# A minibinder against a bacterial four-helix bundle protein

The target was a bacterial four-helix bundle protein, or possibly one domain of it: MKCENLDVWKRGCQLSVLVYKYFANCKDYSFKDQITRASLSIPSNIAEGLEKESDKEKARYIEHAQGSAAELHTQTLIGAQIGYIDQQTAEQWKDETTQLAKMLNTLKKHMKQ

The starting design was a 92-residue minibinder: QSLSKEDFELLAEFLAAMALQALEEEAEEDGDGDDEDEVKERGASIESAAKSIAEDFESLDEEELIEKFTEAFGDLIDDKKIRRFVRLFFRQ

Modelled complex:
Amino acid sequence: MKCENLDVWKRGCQLSVLVYKYFANCKDYSFKDQITRASLSIPSNIAEGLEKESDKEKARYIEHAQGSAAELHTQTLIGAQIGYIDQQTAEQWKDETTQLAKMLNTLKKHMKQ
Amino acid sequence: QSLSKEDFELLAEFLAAMALQALEEEAEEDGDGDDEDEVKERGASIESAAKSIAEDFESLDEEELIEKFTEAFGDLIDDKKIRRFVRLFFRQ
């Protein structure tokens, strides 16, 4: 198992916990459910891909994780605009989802080579 | 065993977040919202169990940790997922 895969997976876990805790008392259950589900899906898809034997299957789950990171990024922007997420937190999550997407893209390229 | 205290805490917190998400989804699907106090009590129990397991990290090996998390969260998180995440933390 490559150290890069574990680093991106662990950062996904860390972000998921931060998002969940941030929204623990949010009463907009629909928004909370969508953003926490998007965050938890990042490390979950990475972990499932790591169990696959073929690079093609691993890449497929890495692509799912990329989609989840993009969804979390978009929901962070929306959450900031509607006042659910303070500006500083939104900037941190936008930066982290961008970095996670870059790391996932690099990992996917290694799997296609 | 080479798992750090921070990694144990993250693992426990992450699995608790997954369990709490599943609990909330289960309550919404039932549609009657009939026992908000019971859902709240189960949520508090999940958080307490995660904290208790994380406090014991130096005394638990990989299989013992899987058993503890499965006992605590197995009705909300598939056993296969619990095993997957615990194994990844230990294999890093």
């Amino acid at each position: 198992m490559k150290c890069e895969n574990l680093d991106v997976w662990k950062r996904g876990c860390q972000l998921s916990v931060l998002v969940y805790k941030y929204f623990a008392n949010c009463k907009d259950y629909s928004f909370k459910d969508q953003i926490t589900r998007a965050s938890l899906s990042i490390p979950s898809n990475i972990a499932e891909g790591l169990e696959k034997e073929s690079d093609k299957e691993k890449a497929r789950y890495i692509e799912h994780a990329q989609g989840s990171a993009a969804e979390l990024h978009t929901q962070t922007l929306i959450g900031a605009q509607i006042g659910y997420i303070d500006q500083q937190t939104a900037e941190q999550w936008k930066d982290e989802t961008t970095q996670l997407a870059k790391m996932l893209n690099t990992l996917k390229k290694h799997m296609k080579q | 065993q080479s798992l750090s205290k921070e990694d144990f805490e993250l693992l426990a917190e992450f699995l608790a977040a997954m369990a709490l998400q599943a609990l909330e989804e289960e309550a919404e699907e039932d549609g009657d919202g009939d026992d908000e106090d019971e859902v709240k009590e189960r949520g508090a129990s999940i958080e307490s169990a995660a904290k208790s397991i994380a406090e014991d990290f130096e005394s638990l090996d990989e299989e013992e940790l899987i058993e503890k998390f499965t006992e605590a969260f197995g009705d909300l998180i598939d056993d296969k997922k619990i095993r997957r995440f615990v194994r990844l933390f230990f294999r890093q």

The site lay across the target's helices. Binder helix 1 ran from target K10 past C13, V17, Y20 and L40 to a charged patch at K32, D33 and R37. Binder helix 4 covered the target surface around W9, P43 and A47. All structures were computed, and the binding changes reflect how a prediction model judged each interface, with nothing measured.

## Helix 1 and helix 4

When L10F+Q21N+F85I was introduced, the predicted verdict for binding was severe impairment. Binder L10 had rested against target K10, C13 and Q14, binder Q21 had hydrogen-bonded to target D33 and T36, and binder F85 had covered target W9. The variant could not be placed reliably, so I could not assign blame, and the starting design stayed.

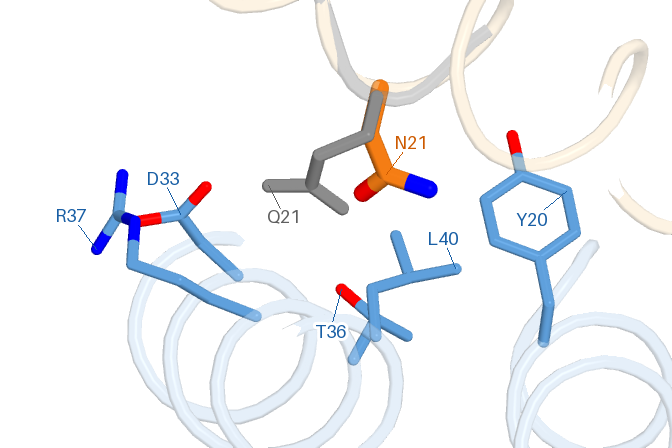
Q21N laid onto the earlier pose, with the old side chain gray, the new one orange, and target Y20, D33, T36, R37 and L40 blue. Only one of the repeated predictions is pictured each time, with dashes for its possible hydrogen bonds; the text goes by what most predictions agree on, which may be fewer bonds.

If I had to sum up the prediction for E24A+F85P in a word, it would be neutral. Alanine gave up a hydrogen bond to target Y20 and a salt bridge to K32, while proline, in helix 4, touched only target W9. New contacts, including binder M18 against target L40, may have compensated. Neither change was kept.

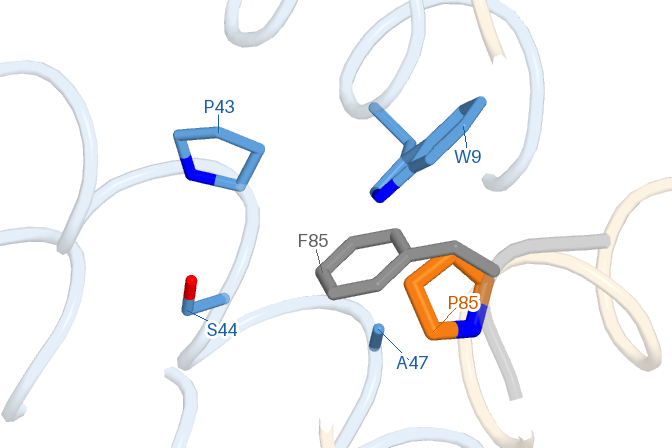
F85P beside target W9, P43, S44 and A47.

A17Y+E24Q was worth a look, because it impaired predicted binding. The tyrosine in helix 1 reached target V17 as well as Y20, while the glutamine lost the glutamate's polar contacts and only grazed target D33. Since losing those contacts had just been tolerated, I suspected the ring was too bulky, though it was never tested alone.

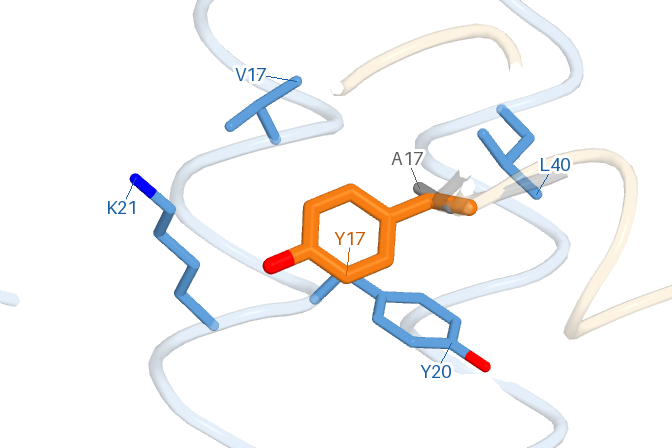
A17Y among target V17, Y20, K21 and L40.

The binder bearing D7S+F14E was predicted to stick far worse than the starting design, and had no dependable pose. Binder D7 had formed a salt bridge with target K10, and binder F14 had nestled among target C13, S16, L40 and P43. Burying a carboxylate on that largely nonpolar surface was probably costly.

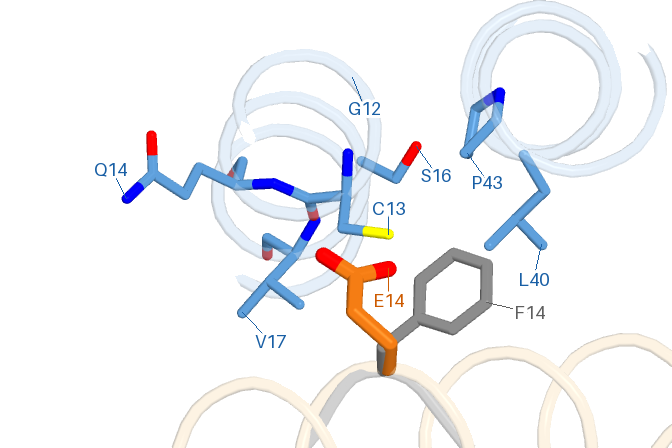
F14E laid onto the earlier pose, near target C13, S16, L40 and P43.

With L10M+F85Y+L88A introduced, the computed verdict was a large loss of binding. Binder L88, in helix 4, had lain against target M1, W9, A47 and L50, a hydrophobic patch that alanine would struggle to cover. With both helices altered and no trustworthy pose, that remained a guess.

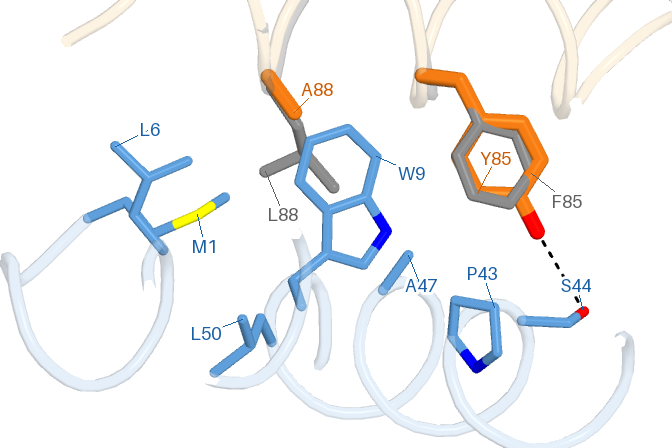
F85Y+L88A near target M1, W9, P43, A47 and L50.

In a word, the prediction for F14L+E25Q was neutral. Leucine kept target C13 and picked up V17, but left S16, L40 and P43. Glutamine swapped the salt bridge to target R37 for a hydrogen bond and removed a negative charge near target D33. Losses and gains may have balanced, and the starting design remained the best so far.

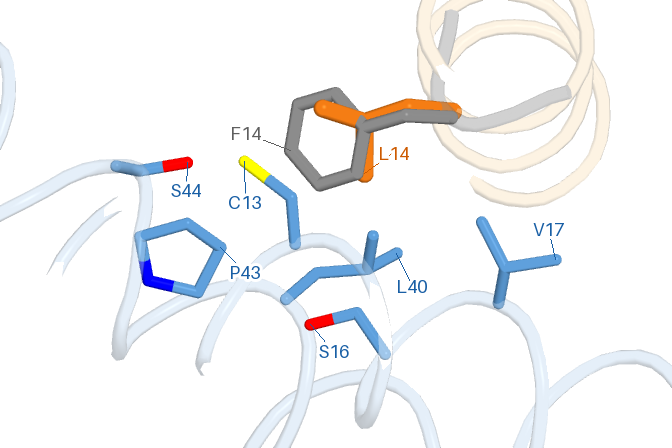
F14L with target C13, S16, V17, L40 and P43.

L10Y+F14L+L88E deserved attention, because it sharply weakened modelled binding, leaving no reliable complex to inspect. F14L had been tolerated in the previous variant, so my suspicion fell on the larger ring at binder position 10 and the charge at 88, where leucine had faced nonpolar target residues.

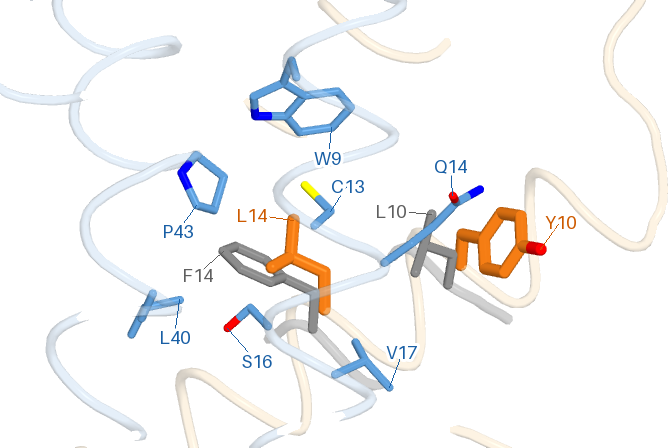
L10Y+F14L near target W9, C13, Q14, V17 and L40.

The binder carrying E13D+E24F was expected to hold about as well as the best design so far, and was not kept. The shorter aspartate still touched target V17 and paired with K21. Phenylalanine merely brushed target K32, again suggesting that the polar contacts of binder E24 were dispensable.

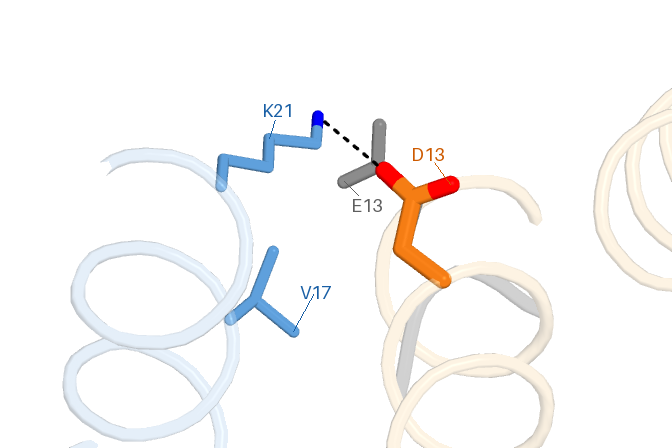
E13D beside target V17 and K21.

Once L10E+F85L was introduced, the predicted verdict was heavy impairment, with no credible pose. Binder L10 had sat against target C13, where a charge would plausibly fit poorly. Still, the loss of the aromatic ring beside target W9 could also have contributed.

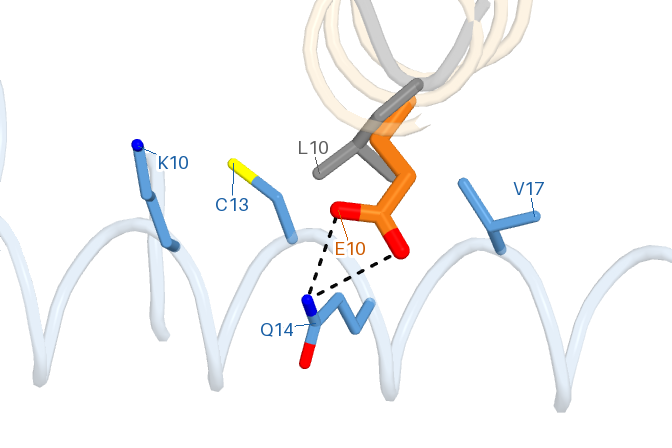
L10E with target K10, C13, Q14 and V17.

## Around target W9 and Y20

My word for the prediction on E24N+F85H would be better. Asparagine kept the hydrogen bond to target Y20 without the salt bridge to K32. Histidine let go of target P43, S44 and A47, but stayed against W9 and added a hydrogen bond to it. A compact ring able to pair with the indole NH could explain the gain, although neither change was isolated. Both were carried forward in the new best design so far.

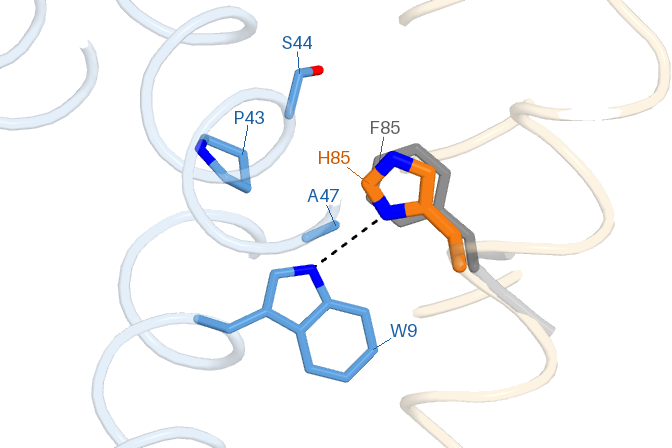
F85H beside target W9, P43, S44 and A47.

E25Y+H85Y was worth examining, because it lowered predicted binding. At binder position 25, tyrosine reduced the salt bridge with target R37 to a glancing contact. At 85, it touched target W9 and A47 and hydrogen-bonded to S44, but lost the bond to W9. Either loss could have mattered, and binder E25 and H85 stayed.

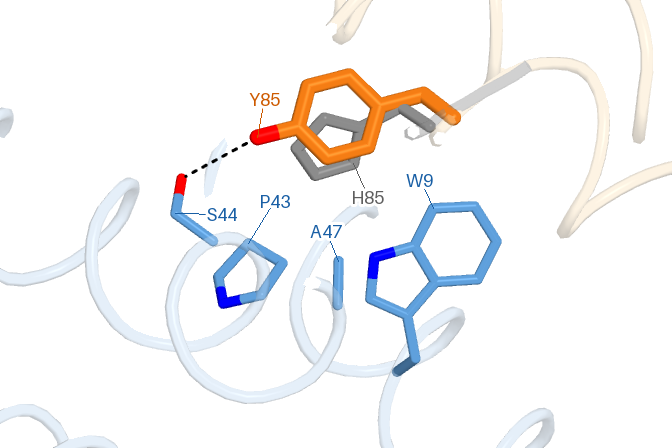
H85Y with target W9, P43, S44 and A47.

The binder bearing M18E+L20K+F69V was modelled as sticking less well than the best design so far. Where methionine had skimmed target L40 and S44, glutamate met L40 and hydrogen-bonded to S44. Lysine still lay against target Y20, but binder N24 lost its hydrogen bond there. Charge beside target L40 may have hurt, or F69V, away from the interface in helix 3, may have loosened the fold.

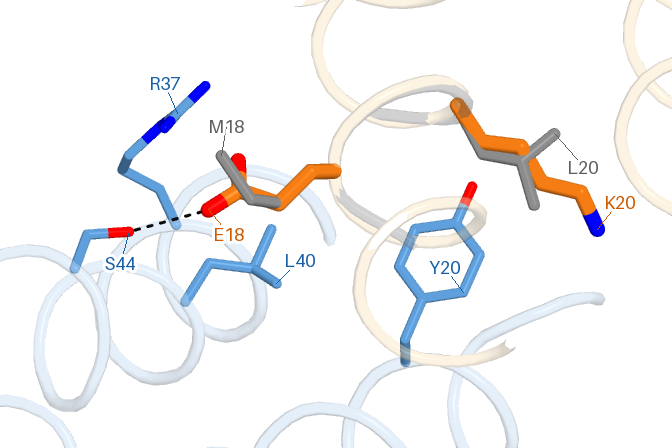
M18E+L20K near target Y20, R37, L40 and S44.

When A17V+E29A+R91A was introduced, the computed verdict for binding was improvement. Alanine at binder position 17 had touched only target Y20, whereas valine also reached target V17 and L40. Binder L11 gained contact with target W9, and binder H85 with target A47. Binder positions 29 and 91 hardly engaged the target before or after, so I favored snugger hydrophobic packing as the explanation, without proof. All three changes were carried forward.

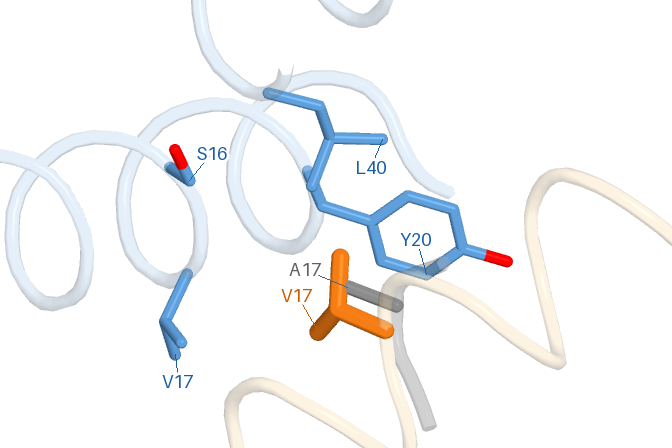
A17V among target S16, V17, Y20 and L40.

## The rim, the supporting helices and the central face

Summed up in a word, the prediction for F89W+Q92W was worse. Tryptophan at binder position 89 met target W9 just as phenylalanine had, and the one at the C-terminus added target K10 to the existing L6 contact. Binder L11, however, came away from target W9, so the larger rings may have disturbed nearby packing.

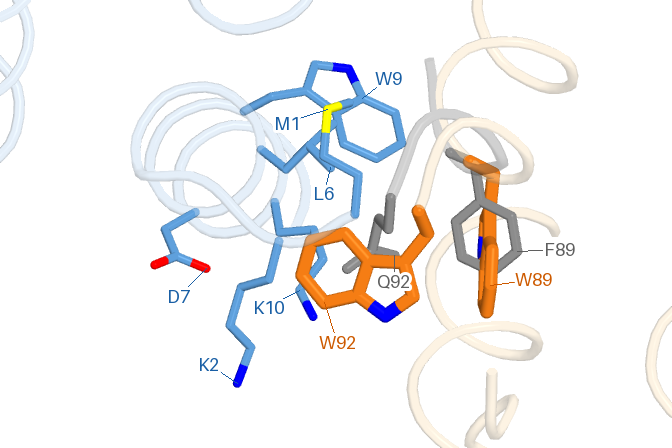
F89W+Q92W near target M1, K2, L6, W9 and K10.

G43L+F57E+E67S merited a look, because it impaired computed binding. These positions, in binder helices 2 and 3, had no lasting contact with the target before or after. Yet binder L20 and N24 lost hold of target Y20, and binder L11 left target W9, while new hydrogen bonds formed from binder Q21 and N24. I inferred an indirect effect through the fold.

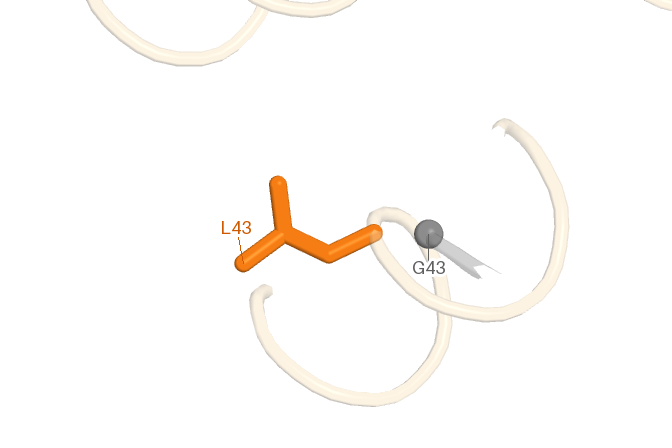
G43L, with no target residue close enough to be drawn.

The binder with F14M+N24P+L88V was predicted to hold less well than the best design so far. Methionine retained only target C13 among phenylalanine's partners. Proline lost the hydrogen bond to target Y20 and may have distorted helix 1, since neighboring E25 also lost its salt bridge to target R37. Valine kept leucine's contacts with target W9, A47 and L50.

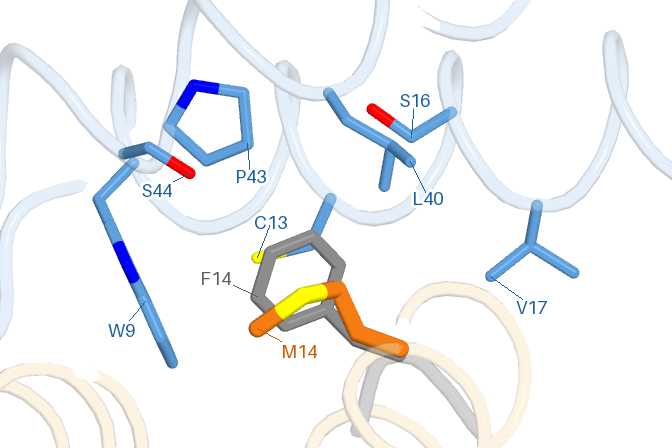
F14M with target C13, S16, V17, L40 and P43.

## The whole interface

The best design overall carried A17V+E24N+E29A+F85H+R91A and was predicted to bind far better than the start: QSLSKEDFELLAEFLAVMALQALNEEAEADGDGDDEDEVKERGASIESAAKSIAEDFESLDEEELIEKFTEAFGDLIDDKKIRRHVRLFFAQ

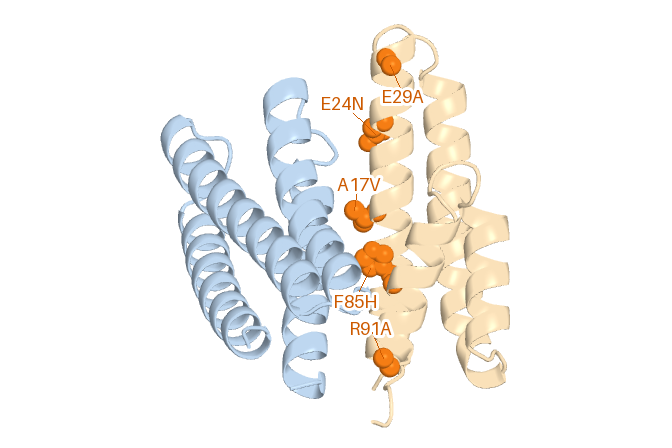
The final complex, with the target pale blue, the binder pale orange and the side chains that differ from the start as orange spheres.

The predictions favored a hydrophobic stripe on binder helix 1, with L10 and F14 around target C13 and a modest side chain, valine, at position 17 against target V17, Y20 and L40. Binder D7, E13 and E25 flanked it with salt bridges to target K10, K21 and R37. Binder position 24 tolerated varied side chains, with asparagine preserving the hydrogen bond to target Y20. On helix 4, the predictions favored histidine at 85 bonding to target W9, backed by nonpolar binder L88 and F89.

They disfavored variants with acids at binder positions 10, 14 or 88, larger rings at 17, 89 or 92, tyrosine at 85, proline at 24, or substitutions for the phenylalanines in the supporting helices. Every variant that replaced binder L10 fared far worse in the model. Because changes always came in groups, each of these preferences remained an inference.